Fitting a nanobody to a NifB/NifX family protein

How can one binder suit a surface where acids, bases and oily side chains lie close together? Charged groups need partners or water, while hydrophobic groups favor being covered. That is the problem posed by this site, a patch of strands and loops on a NifB/NifX family molybdenum-iron cluster-binding protein from Heimdallarchaeum.

The target sequence is: MKIGIPIDERSEDAPISSRFGRALYYLIYDLETKKYEYHENPSAMARGGAGVKASEFLASQGVKAVIAPRVGPNAEQVLRTSNITIYKGQIEPWKNLIEKLEKNKIKTV

The starting binder, a nanobody of 115 residues, is: EVQLVESGGGLVQAGESLRLSCAASGSISSALLVGWYRQPPGKQREGVAAILKDGVLLYAESVKGRFAISKANAKNTVYLQMNSLRPEDTAVYYCKVQLRGGEYWGQGTQVTVSS

Backbone model:
Amino acid sequence: MKIGIPIDERSEDAPISSRFGRALYYLIYDLETKKYEYHENPSAMARGGAGVKASEFLASQGVKAVIAPRVGPNAEQVLRTSNITIYKGQIEPWKNLIEKLEKNKIKTV
Amino acid sequence: EVQLVESGGGLVQAGESLRLSCAASGSISSALLVGWYRQPPGKQREGVAAILKDGVLLYAESVKGRFAISKANAKNTVYLQMNSLRPEDTAVYYCKVQLRGGEYWGQGTQVTVSS
Repeated sequence: MKIGIPIDERSEDAPISSRFGRALYYLIYDLETKKYEYHENPSAMARGGAGVKASEFLASQGVKAVIAPRVGPNAEQVLRTSNITIYKGQIEPWKNLIEKLEKNKIKTV
Repeated sequence: EVQLVESGGGLVQAGESLRLSCAASGSISSALLVGWYRQPPGKQREGVAAILKDGVLLYAESVKGRFAISKANAKNTVYLQMNSLRPEDTAVYYCKVQLRGGEYWGQGTQVTVSS
């Protein structure tokens, strides 16, 4: 199961970004293999629709859940239509949020 | 707190070039993003170009191949070279610096491109 997380720097202690659609990168973490990778967000500079484009990108990567502090209504609609679960994470290092998710300590939206 | 001051704006004719500068009051070497945004008359602010911390360059589709962003960390300065200017490039241009603790904006510099 792959988890998508918006971040603004490529590091293991990076806090999640306050912006879902305009985050500078997405971290994609595989819960089964414990492998992860960073993806630059080409839509960070988009004139409009950044959240929708980000949602479509994450779906195309096989993401099944996201952890974000907030998600706009248009992005939320795309994520739900793609059967992607939305977890509401506080702004803290993404590794901490992965640990909380594995312990069922993050509420869904 | 980082203060940003843009300069280099002005009135030019279509097809001409301008170079914008943004002087930062503090170090930009650790910035997550340094970039340029613009607000055309009667429209919302939109992204133009950015440099990410890892060196990745981002450009709006409408400026690719015409604009070039650069920075000089030693001078705490971000530049935007604008070539082949069009009337549609008319806007107030803002510098942005994003740090882990927040983002900062300049006051803007006007660029007007006449036909």

All structures and binding changes here are computed predictions, not laboratory observations. Residues are numbered sequentially along each chain, not by an antibody scheme. Each design is made from and compared with the best so far, called the parent, and CDR1 to CDR3 are the nanobody's binding loops.

1. Q98E puts an acid in CDR3, where the glutamine only grazes target D8, R19 and L24. Is this design predicted to be the better binder? No, it is predicted to be worse. E98 forms a salt bridge with R19 but sits near the negative D8, and binder R100 loses its bridge to target D13. Those costs probably outweigh the new pairing.

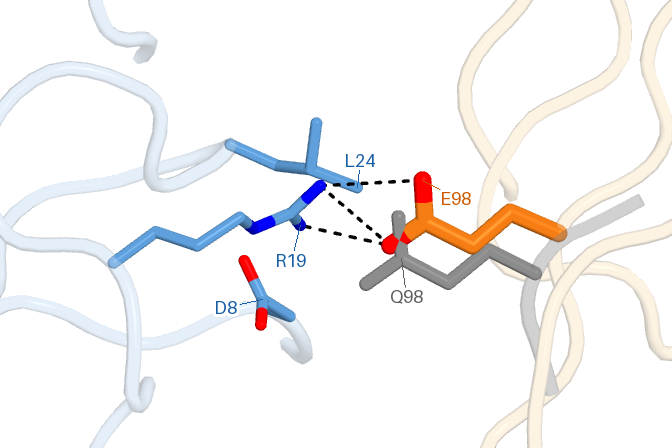
Q98E is shown with target D8, R19 and L24, with the old side chain gray, the new one orange and target residues blue. Dashes in these pictures mark polar contacts in a single prediction; only those that persist from model to model count as bonds in the text.

2. R100G removes the CDR3 side chain that forms salt bridges with target E9 and D13. Is that bad news for binding? Yes, predicted binding suffers badly, and the model cannot place the nanobody reliably. Glycine offers the two acids no charge and may also loosen the loop.

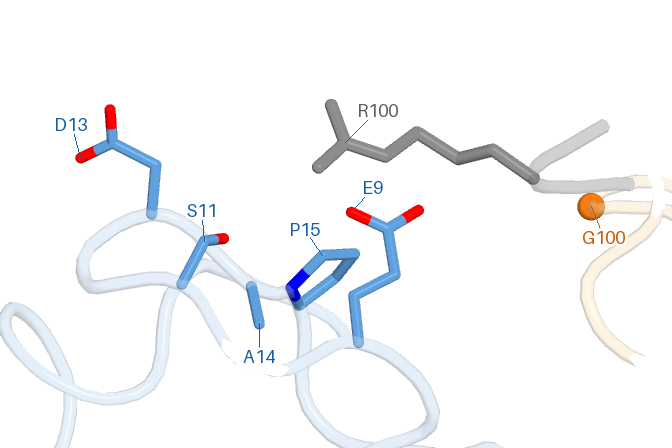
R100G is shown with target E9, S11, D13, A14 and P15.

3. L32M and D54V arrive together. In CDR1, L32 rests against target D8 and E9. In CDR2, D54 lies against target R10 and Y25, with a salt bridge to the first and a hydrogen bond to the second, though it is near the acidic target E40. How does the pair alter the interaction? It is predicted to be greatly diminished, with no dependable bound structure. Valine cannot make the aspartate's polar bonds, but this design cannot separate the two mutations.

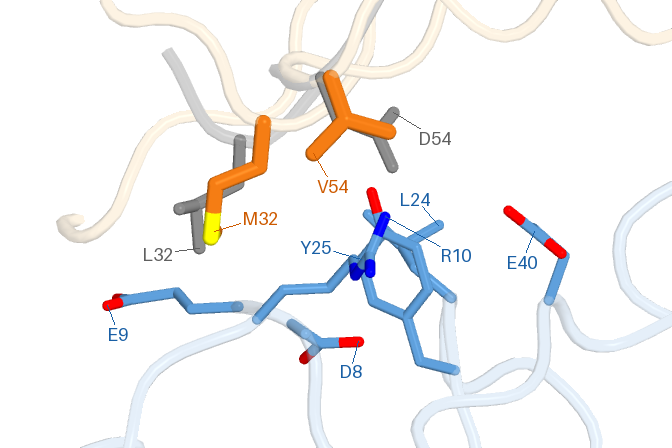
L32M and D54V are shown with target D8, E9, R10, L24, Y25 and E40.

4. L58V shortens a CDR2 side chain that leans on target M45. Does binding drop? Yes, it drops steeply in the prediction, and the docking becomes uncertain. Valine is still hydrophobic, so the leucine's reach or shape seems to matter.

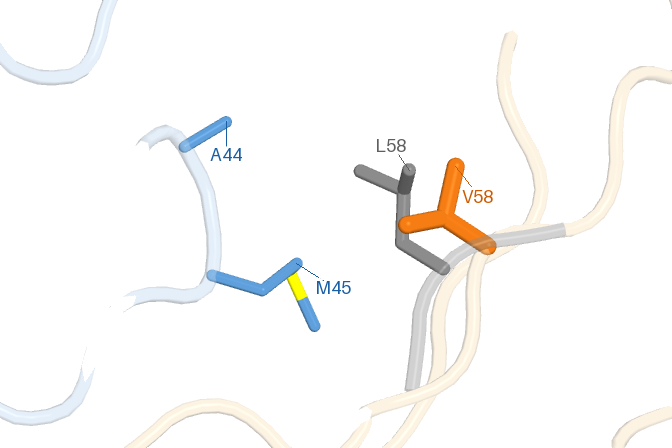
L58V is shown with target A44 and M45.

5. L32F puts an aromatic ring where the CDR1 leucine meets target D8 and E9. Is this the better binder? No, it is predicted to be far worse, and no trustworthy complex emerges. A broad, rigid ring may not fit against this target loop.

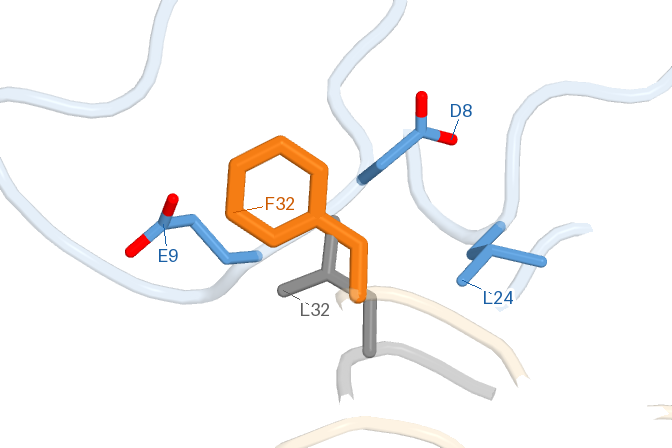
L32F is shown with target D8, E9 and L24.

6. L52F enlarges the CDR2 residue that covers the target's strand residues L24 and Y25. Does that spell trouble? Yes, computed binding suffers heavily. The new contacts cannot be read with confidence, but leucine may already fill the available space.

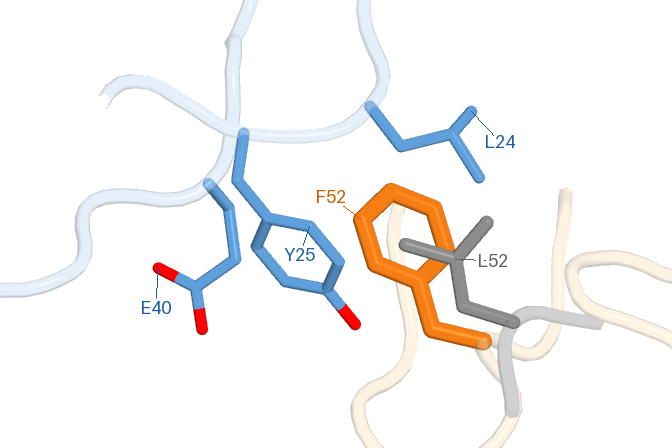
L52F is shown with target L24, Y25 and E40.

7. L32Y offers target D8 and E9 a ring with a hydroxyl in place of the leucine that touches them. What happens to the interaction? It is predicted to be much diminished, leaving the binder's placement unresolved. Tyrosine could donate a hydrogen bond to an acid, yet it fares like phenylalanine, which points to the ring as the difficulty.

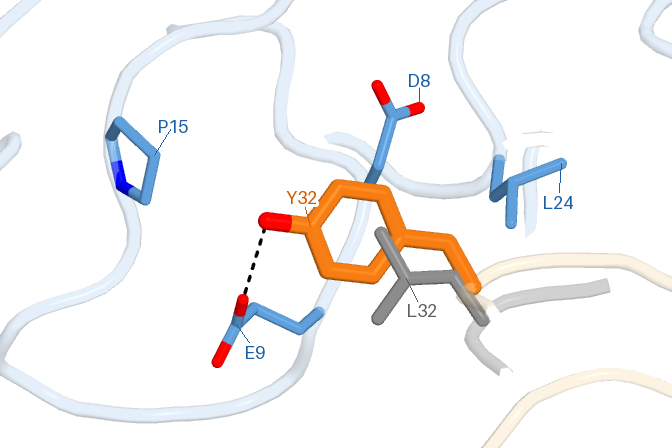
L32Y is shown with target D8, E9, P15 and L24.

8. G101Y adds a large side chain at a CDR3 position with no lasting target contact. Does binding drop? No, it is predicted to climb, and this design becomes the parent. Y101 settles against target P15. Aromatic faces pair well with proline rings, and replacing glycine may also steady the loop.

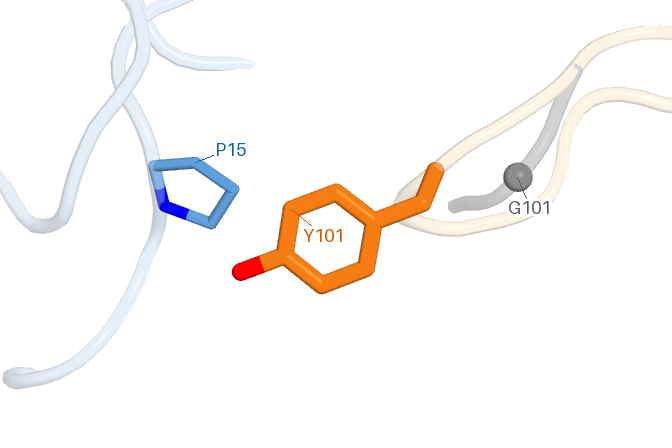
G101Y is shown with target P15.

9. V56T swaps a methyl for a hydroxyl on the CDR2 residue lying against target E40. Is this predicted to bind better? No, it is comparable, so the parent stays. T56 makes a hydrogen bond to E40, while binder D54 loses its salt bridge to target R10 and its hydrogen bond to target Y25. The gain and losses plausibly cancel.

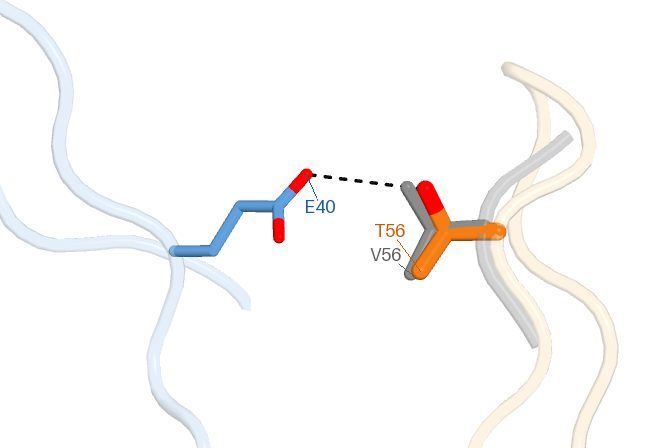
V56T is shown with target E40.

10. K96E reverses the charge of a CDR3 lysine that sits near the positive target R19. Is the reversal bad news? Yes, predicted binding suffers greatly, and the model finds no convincing arrangement. Charge pairing suggests the opposite, so the contacts do not explain this result. The lysine may help support the binder's own loop.

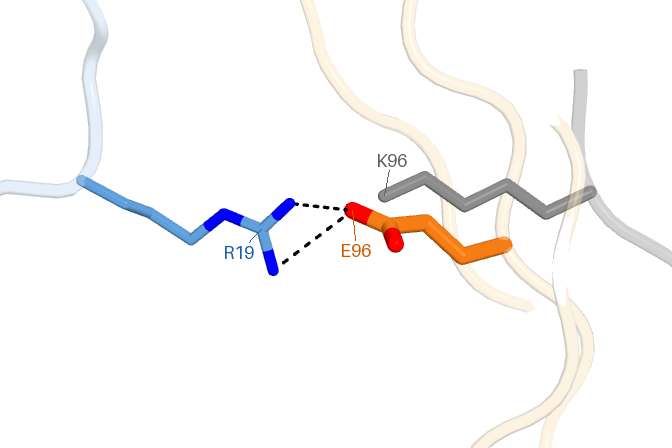
K96E is shown with target R19.

11. L33S puts a small polar residue in CDR1, where leucine presses on target L24. How does the interaction change? It is essentially unaltered in the prediction, and the mutation is not kept. S33 hardly reaches L24, suggesting that this contact contributes little.

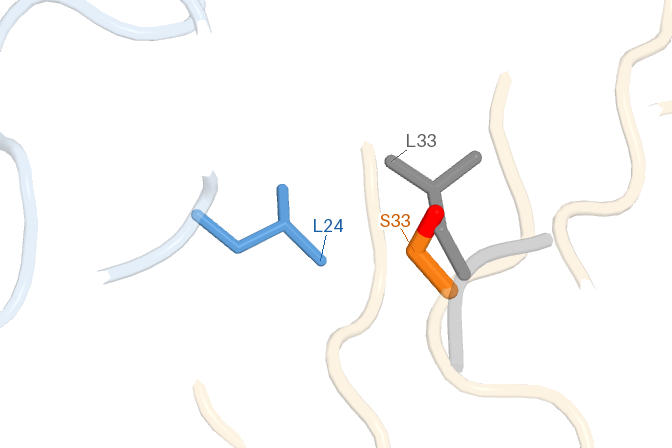
L33S is shown with target L24.

12. L33F replaces the same leucine, against target L24, with a ring. Does binding fall? Yes, computed binding falls sharply, with no reliable picture of the complex. Since serine is tolerated, crowding is a likelier cause than loss of the leucine's contact.

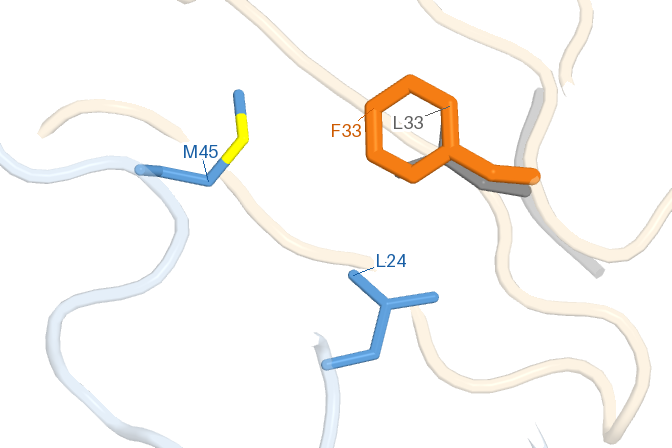
L33F is shown with target L24 and M45.

13. L33M gives that neighbor of target L24 a flexible, unbranched chain. Is this the better binder? No, it is predicted to be comparable, and the parent stands. M33 only brushes L24, and perhaps bends away where a ring cannot.

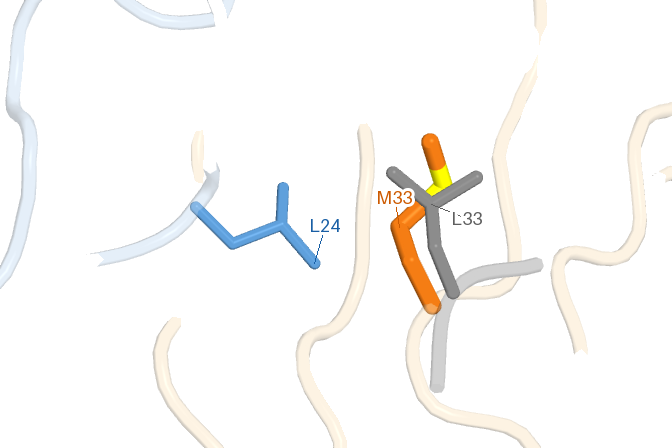
L33M is shown with target L24.

14. V56Y places a large aromatic residue where the CDR2 valine touches target E40. Is that bad news for binding? No, it is good news: predicted binding rises, and V56Y joins G101Y in the parent. Y56 still lies against E40. Binder D54 and L58 gain packing against target R10 and P42 respectively, although binder Q98 loses a hydrogen bond to target D8. The benefit may come from closer seating of CDR2 as a whole.

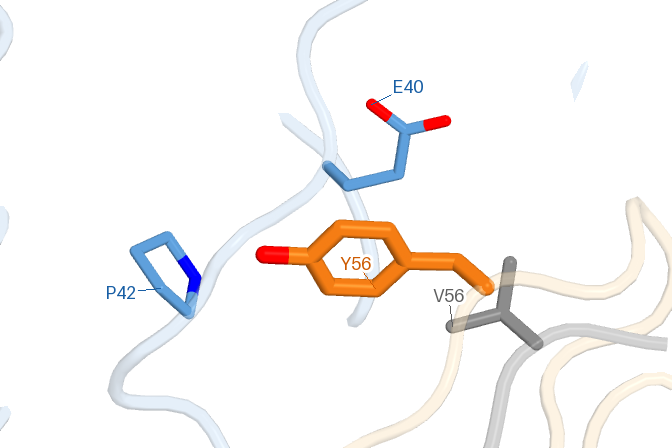
V56Y is shown with target E40 and P42.

15. L32M, now alone, replaces the leucine resting on target D8 and E9. How does it alter the interaction? The modelled interaction is diminished, so leucine stays. M32 keeps the packing with E9 but not D8. Binder Q98 regains its hydrogen bond to D8, and binder Y101 recovers a contact with target P15 that had lapsed, but these do not compensate. Together with the aromatic designs, this suggests that leucine's particular shape suits the spot.

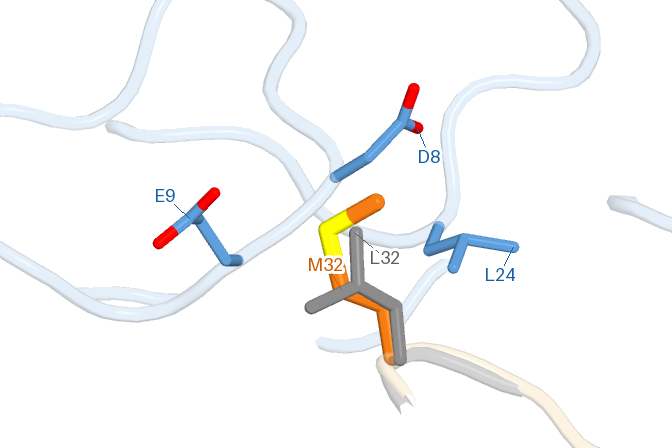
L32M is shown with target D8, E9 and L24.

16. Y59F in CDR2 and G102A in CDR3 change two residues without persistent target contacts. Does binding drop? No, it climbs in the prediction, and both mutations enter the parent. Neither new residue holds a target contact, so the interface offers no explanation. Alanine might stiffen CDR3, but neither mutation can be credited alone.

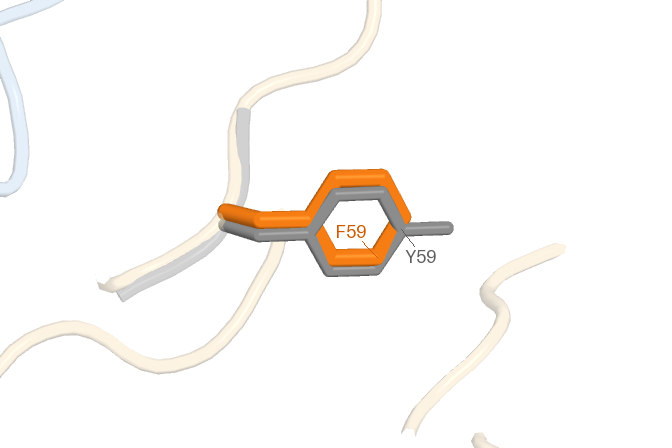
Y59F is shown, with no target residue close enough to be drawn.

17. R100S shortens the CDR3 arginine that bridges to target E9 and D13 and now also lies along target P15. Is this predicted to be the better binder? No, it is far worse, and the parent is retained. S100 makes a hydrogen bond to E9, and binder R38 comes near the like-charged target R47. As with glycine, the likely cost is the loss of a long, positive side chain.

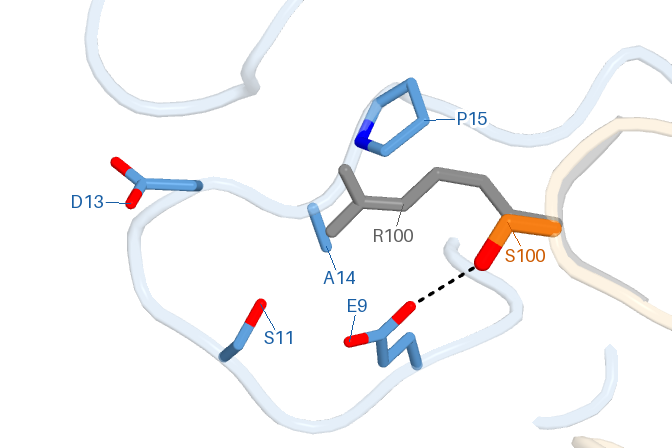
R100S is shown with target E9, S11, D13, A14 and P15.

The best design overall is number 16, which carries V56Y, Y59F, G101Y and G102A. It is predicted to bind far better than the starting nanobody, and its interface is modelled with confidence.

Its sequence is: EVQLVESGGGLVQAGESLRLSCAASGSISSALLVGWYRQPPGKQREGVAAILKDGYLLFAESVKGRFAISKANAKNTVYLQMNSLRPEDTAVYYCKVQLRYAEYWGQGTQVTVSS

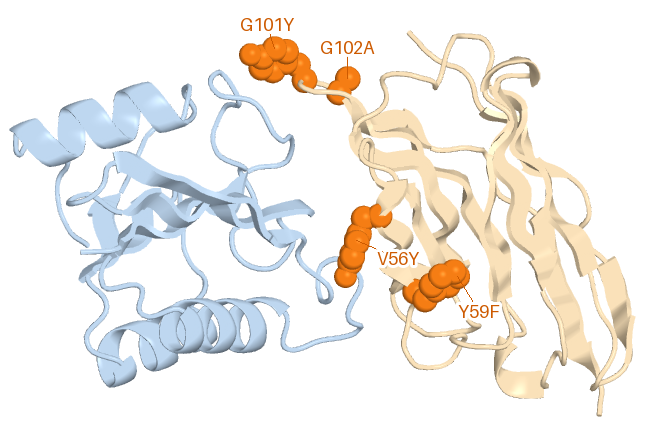
The whole final complex is shown with the target pale blue, the binder pale orange and the side chains that differ from the start as orange spheres.

What does this target want from a binder? The predictions favor matched charges, most clearly an arginine at binder position 100 for target E9 and D13. Binder D54, E103 and framework E46 also pair with target R10, R19 and R47 respectively, although none is tested alone. For packing, they favor leucine at binder positions 32, 52 and 58, facing target D8 and E9, L24 and Y25, and P42 and M45 in turn. Binder Y37 and A50, both untested, help cover M45.

The predictions also favor tyrosine at binder positions 56 and 101, though the contact of Y101 with target P15 does not persist in the final model, and they favor F59 and A102 as a pair. Binder position 33 accepts leucine, serine or methionine. On the binder, they argue against rings at 32, 33 and 52, methionine at 32, shorter side chains at 58 and 100, and acids at 96 and 98, however inviting the target's R19 looks.